A loop tryptophan, flanked by a tyrosine and an arginine, was the most distinctive residue of the site on the target, a bacterial glutaredoxin. The binder was a 116-residue nanobody (VHH). All complexes were modeled, and the binding outcomes drawn from them are predictions, not measurements.

Target sequence: MKKVTIYSRTGCHLCEIAIDKVKSVKNEFNFDLQIKLIDNSLDLEKEYGEQVPVIMIDDKVHDYWRVDLERFIEAIKS

Starting nanobody: EVQLVESGGGLVQPGRSLTLSCAASGFSVSDANMGWYRQAPGKQRELVAAIDDKETYYADSVKGRFTISRDNAKNSIYLQMNSLRPEDTALYYCAAMVYTTRAFYWGQGTQVTVSS

Computed backbone of the complex, before any changes:
Amino acid sequence: MKKVTIYSRTGCHLCEIAIDKVKSVKNEFNFDLQIKLIDNSLDLEKEYGEQVPVIMIDDKVHDYWRVDLERFIEAIKS
Amino acid sequence: EVQLVESGGGLVQPGRSLTLSCAASGFSVSDANMGWYRQAPGKQRELVAAIDDKETYYADSVKGRFTISRDNAKNSIYLQMNSLRPEDTALYYCAAMVYTTRAFYWGQGTQVTVSS
């Protein structure tokens, strides 16, 4: 079962779009989804703050800024 | 090796236009999420515009004034900056997330200064 992590920030429109896209396919494809807000962590802000949303699959970066559902689904199924 | 090289920065007067270029090597721009960031003195870098094969994004502060574009034949992206303001003064970076490497790459930046 793949683990999907999305690093996000409060008030980030691109983050909301990416999260909504990933959620839209969760009922059809089996993966674990975790959304981590960086707002209150200096370490996460330093690492990802310039790049959110950051979409991780099994602790490896899949994409930045947006989700392409075709590429995301292919990565989940592999 | 992935490389991003920005050019086209300079000193311009408020209200004028400037075009930034970013030449990519080591990957095709059509296989990446490409973008422009800027960093003003004493501030964090911010994403200004981004482009891929399906859509574009613009920060609210530049929407309607800046246009990002891509030329696959020249393996380059561009940032057309119109109606420049002193607040647009920054070091502008080309950035890419390359799908095959899954890594994020930065250029060295090109300085844009908007002043009378």

Numbering is sequential along each chain and follows no antibody scheme. Initially, binder residues N33, Y37, L47, A50 and F104 surrounded that tryptophan, W65. Each mutant was made from, and compared with, the current lead.

## Mutant 1: R102S

In this binder, R102S was predicted to boost binding. The CDR3 arginine had only grazed target V61, whereas serine hydrogen-bonded to its backbone, suggesting that a short polar side chain suited this strand. A close approach between the like charges of binder D53 and target D68 also disappeared. The mutant became the current lead.

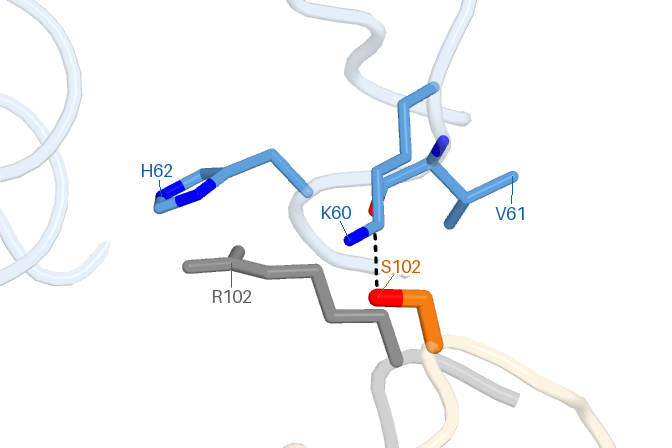
R102S beside target K60, V61 and H62, with the old side chain in gray, the new one in orange and target residues in blue. These views use one predicted model apiece and draw its polar contacts as dashes; a bond that most other predictions lack is treated as absent in the text.

## Mutant 2: N33I

According to the model, N33I likely diminished binding. The CDR1 asparagine had hydrogen-bonded to target D63, R66 and the Y64 backbone while resting against W65. Isoleucine lay against W65 and R66, but its hydrocarbon side chain could not replace those bonds, a plausible cost. Binder D53 also moved back near target D68.

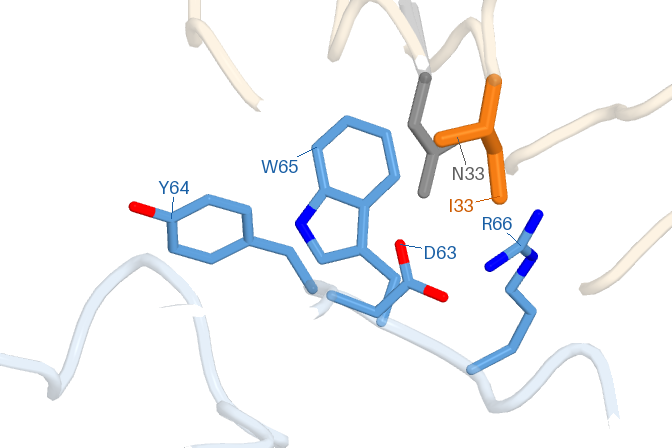
N33I with target D63, Y64, W65 and R66.

## Mutant 3: G35A

The G35A swap hurt predicted binding. Adding a methyl group in CDR1 turned a marginal contact with target W65 into direct packing, which alone did not explain the loss. Glycine may have left room for the indole ring to settle.

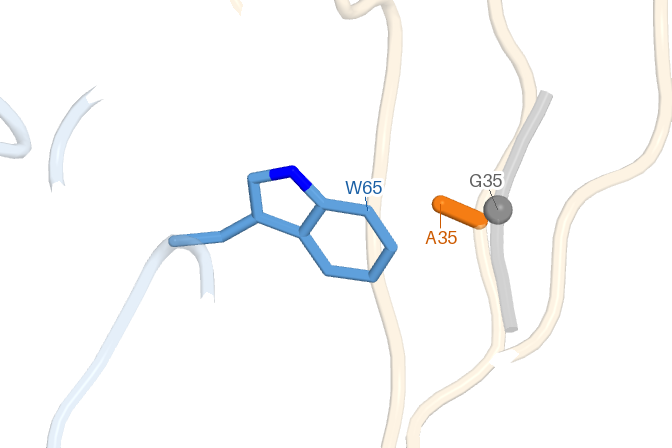
G35A next to target W65.

## Mutant 4: Y57S

With Y57S installed, the nanobody was expected to be an inferior binder. The CDR2 tyrosine had leaned on target L14, while serine merely brushed target R66. Removing the ring probably left the hydrophobic leucine less well covered.

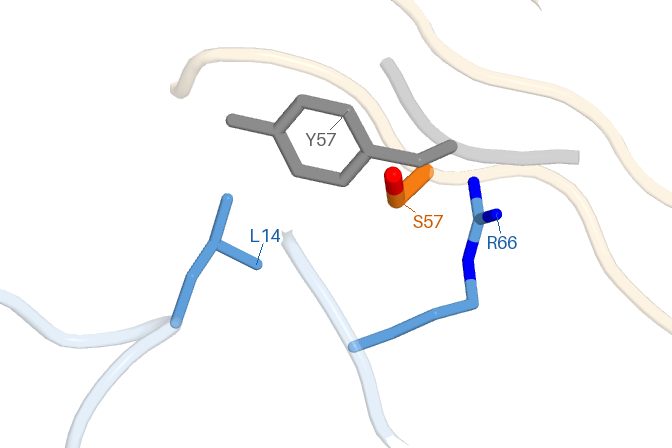
Y57S with target L14 and R66.

## Mutant 5: A50F

In this binder, A50F greatly boosted computed binding. The CDR2 alanine had reached only target W65, but phenylalanine also met L14 and R66, apparently filling space between helix and loop. Binder Y99 gained a hydrogen bond to target R66, while binder N33 lost its bonds to D63 and R66. The added packing seemed to outweigh that loss, and the swap joined R102S in the current lead.

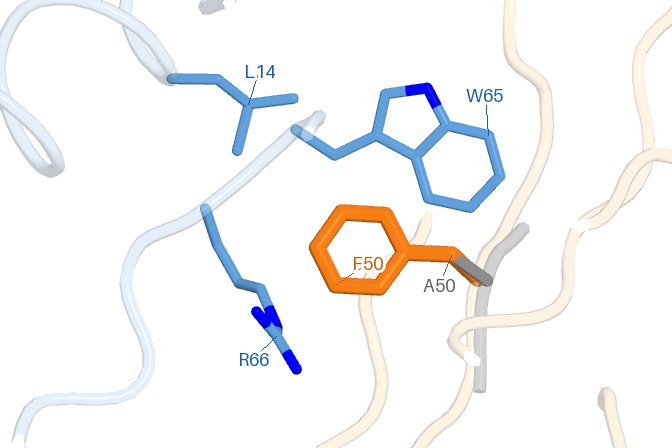
A50F among target L14, W65 and R66.

## Mutant 6: T100S

The model indicated that T100S likely had little effect on binding. Neither side chain at this CDR3 position engaged the target consistently, so the missing methyl group presumably mattered little. The swap was not retained.

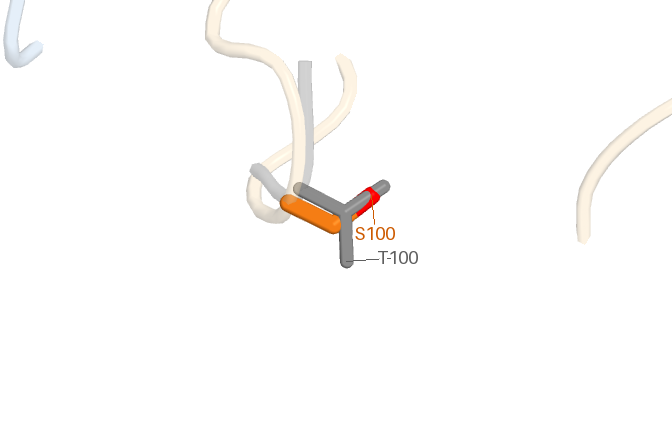
T100S, with no target residue near enough to be drawn.

## Mutant 7: N33W

The N33W swap was predicted to hurt binding severely. Asparagine in the current lead rested against target W65. Tryptophan also contacted target D63, R66 and R71 and hydrogen-bonded to the Y64 backbone, and new bonds linked binder Y99 and S102 to target R71 and H62, respectively. These richer contacts did not account for the result, although the bulky ring may have strained the fit.

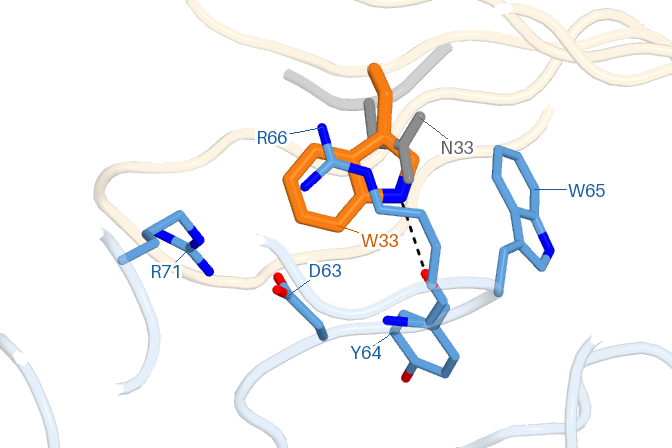
N33W with target D63, Y64, W65, R66 and R71.

## Mutant 8: F104Y

With F104Y installed, the nanobody was modeled as a far inferior binder. Both CDR3 rings sat against target Q51, Y64 and W65, so the contacts offered no explanation. One possibility was that the added hydroxyl became buried without a hydrogen-bonding partner.

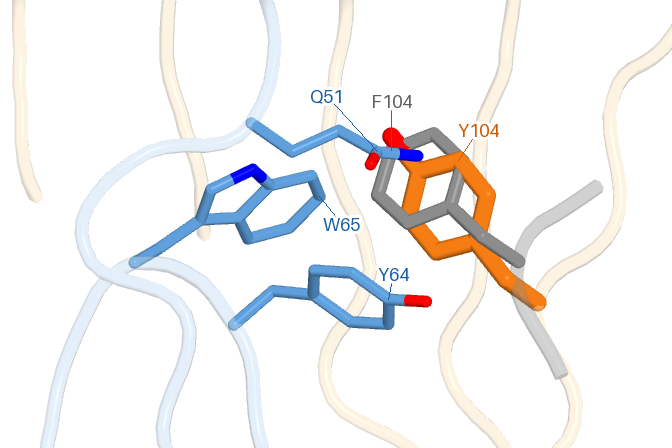
F104Y against target Q51, Y64 and W65.

## Mutant 9: F104W

In this binder, F104W reduced predicted binding. Tryptophan kept the same target neighbors, and binder S102 gained a hydrogen bond to the target H62 backbone, but binder A95 lost contact with target W65. Together with F104Y, this suggested a pocket suited to phenylalanine and intolerant of extra bulk or polarity.

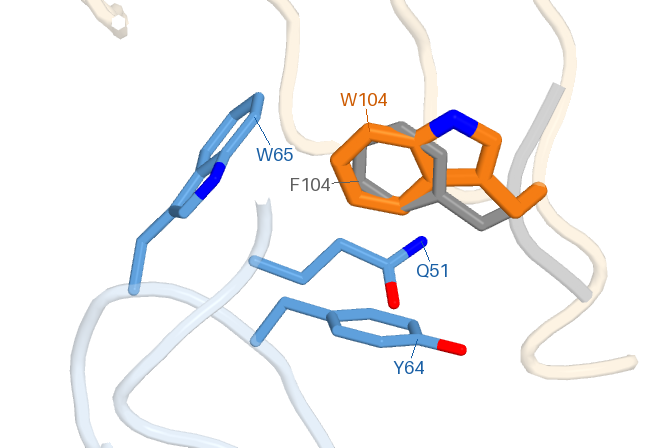
F104W against target Q51, Y64 and W65.

## Mutant 10: E55R

Judging from the model, E55R likely diminished binding. The CDR2 glutamate had lain at the edge of contact with target K21 and R66, and arginine found no lasting partner. Binder N33 regained hydrogen bonds to target D63 and R66, and the binder Y99 backbone gained one to target R71. Reversing a negative charge near basic residues may have cost more than these bonds returned.

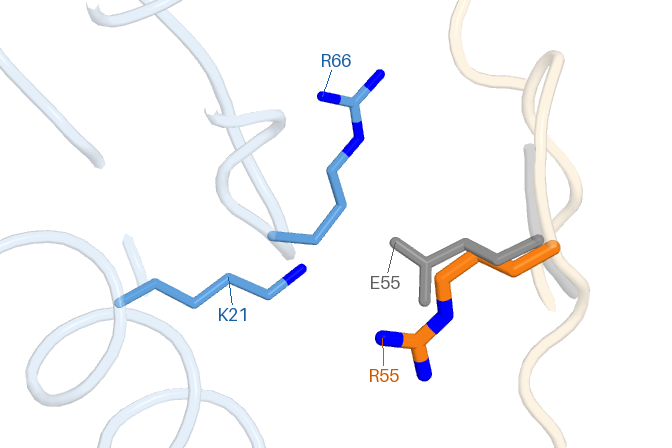
E55R with target K21 and R66.

## Mutant 11: D52G

The D52G swap was roughly neutral for computed binding. It removed a CDR2 salt bridge to target R66. Binder K54 also lost its bridges to target D68 and E70, and binder D53 approached the like-charged D68. Restored hydrogen bonds from binder N33 to target D63 and R66 may have compensated. The current lead kept D52.

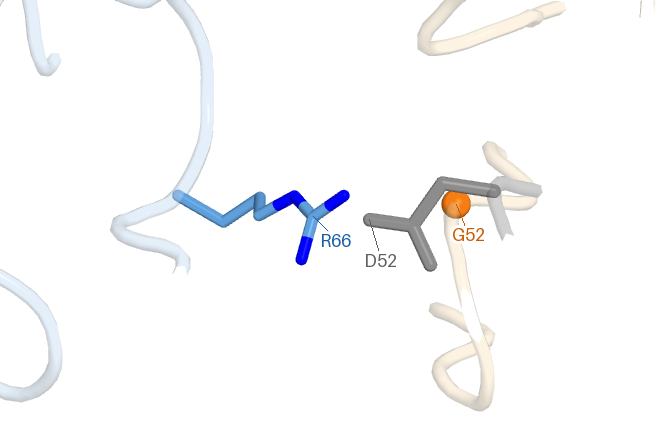
D52G beside target R66.

## Mutant 12: N33D

With N33D installed, the nanobody was predicted to be a much poorer binder. Aspartate still touched target W65 and formed salt bridges with R66 and R71, but lay close to the acidic D63. Binder A95 lost its packing with W65, and binder Y99 its hydrogen bond to R66. Repulsion and the cost of burying a charge may have exceeded the benefit of the bridges.

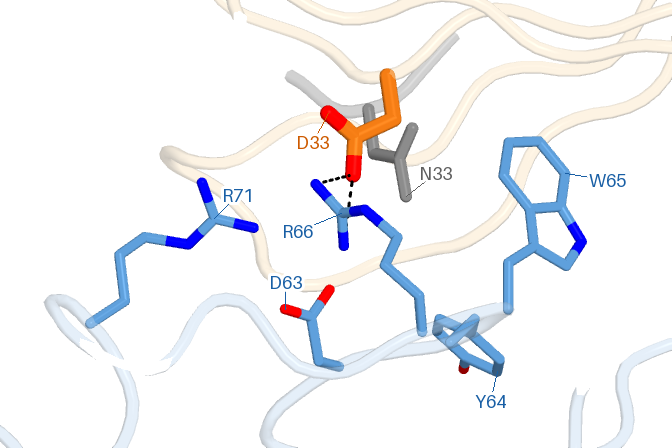
N33D among target D63, Y64, W65, R66 and R71.

## Mutant 13: M34Y

In this binder, M34Y was computed to reduce binding. Either CDR1 residue made only glancing contact with target W65, so the effect was probably indirect, perhaps through disturbed packing within the nanobody. Binder A95 parted from W65, binder Y99 lost its hydrogen bond to target R66, and binder D53 drew near target D68.

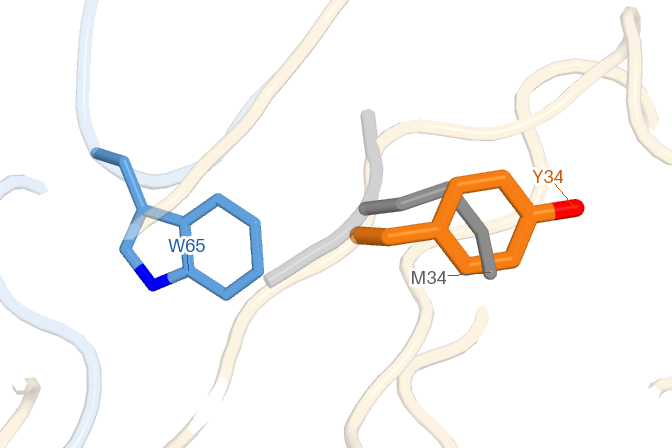
M34Y near target W65.

## Mutant 14: M97F

By the model's account, M97F likely enhanced binding. The CDR3 methionine had covered target D63 and Y64, and phenylalanine extended that coverage along the strand to V61 and H62. Binder E55 gained a salt bridge to target R66, although binder S102 lost its hydrogen bond to V61. The flat ring plausibly matched the strand better than a flexible chain, and the mutant became the current lead.

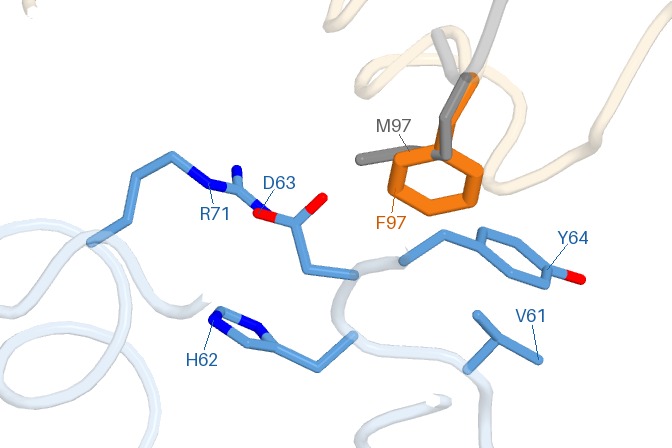
M97F with target V61, H62, D63, Y64 and R71.

## Mutant 15: A103G

The A103G swap was predicted to be about neutral for binding. This CDR3 position had no persistent target contact before or after, and any added backbone flexibility appeared to be tolerated. Alanine was retained.

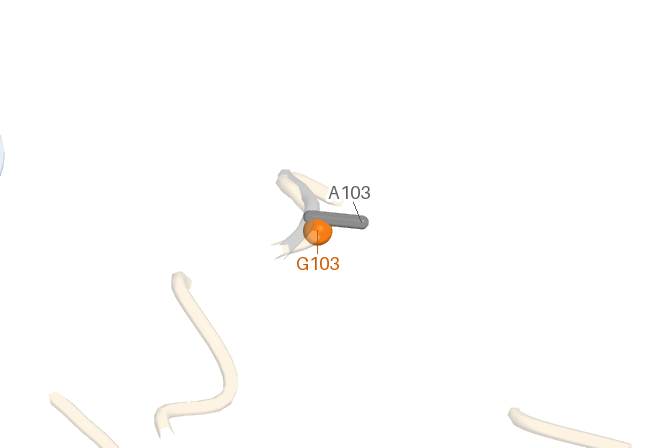
A103G, with no target residue close enough to show.

## Mutant 16: F50L

With F50L installed, the nanobody was expected to bind less well. Leucine kept contact with target W65 but no longer reached L14 or R66. Binder L47 also lost W65, although binder D52 was no longer close to the like-charged target D68. As with alanine, the side chain seemed too small to span this part of the site.

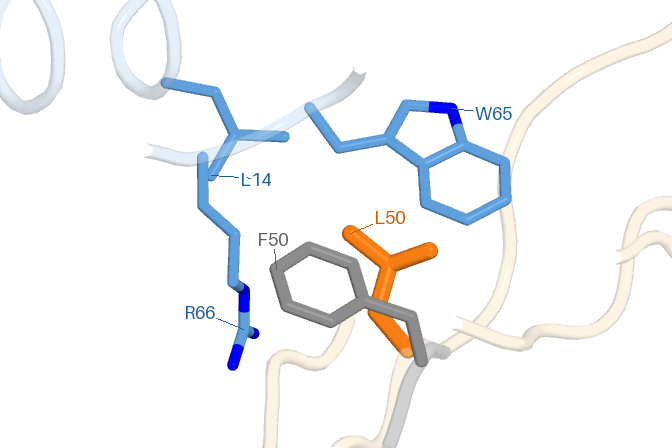
F50L with target L14, W65 and R66.

## Final design and site preferences

The best design overall carried A50F/M97F/R102S. It was predicted to bind far better than the starting nanobody, and its interface was modeled with confidence.

Final sequence: EVQLVESGGGLVQPGRSLTLSCAASGFSVSDANMGWYRQAPGKQRELVAFIDDKETYYADSVKGRFTISRDNAKNSIYLQMNSLRPEDTALYYCAAFVYTTSAFYWGQGTQVTVSS

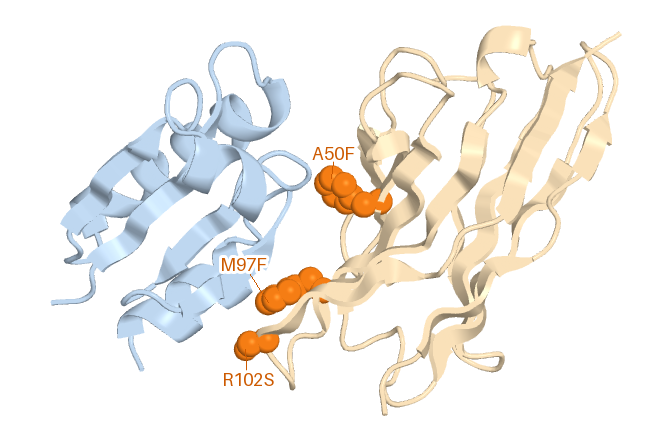
The final complex, with the target in pale blue, the binder in pale orange and side chains that differ from the start as orange spheres.

The predictions favored aromatic packing around target W65 and the adjoining strand. Binder F50 spanned target L14, W65 and R66, with binder Y57 also covering L14. Binder F97 lay along target V61 to Y64, and binder F104 fitted against Q51, Y64 and W65. Framework residues Y37 and R45 held target E50 and framework L47 met W65, although these positions were never varied.

Around this core, the predictions favored a small, neutral amide at binder position 33, methionine at 34, glycine at 35, serine over arginine at 102, and glutamate over arginine at 55, near target R66. Swaps to avoid included hydrophobic, bulky or acidic replacements at 33, added bulk at 34, 35 or 104, and smaller side chains at 50 or 57, even when they brought new contacts.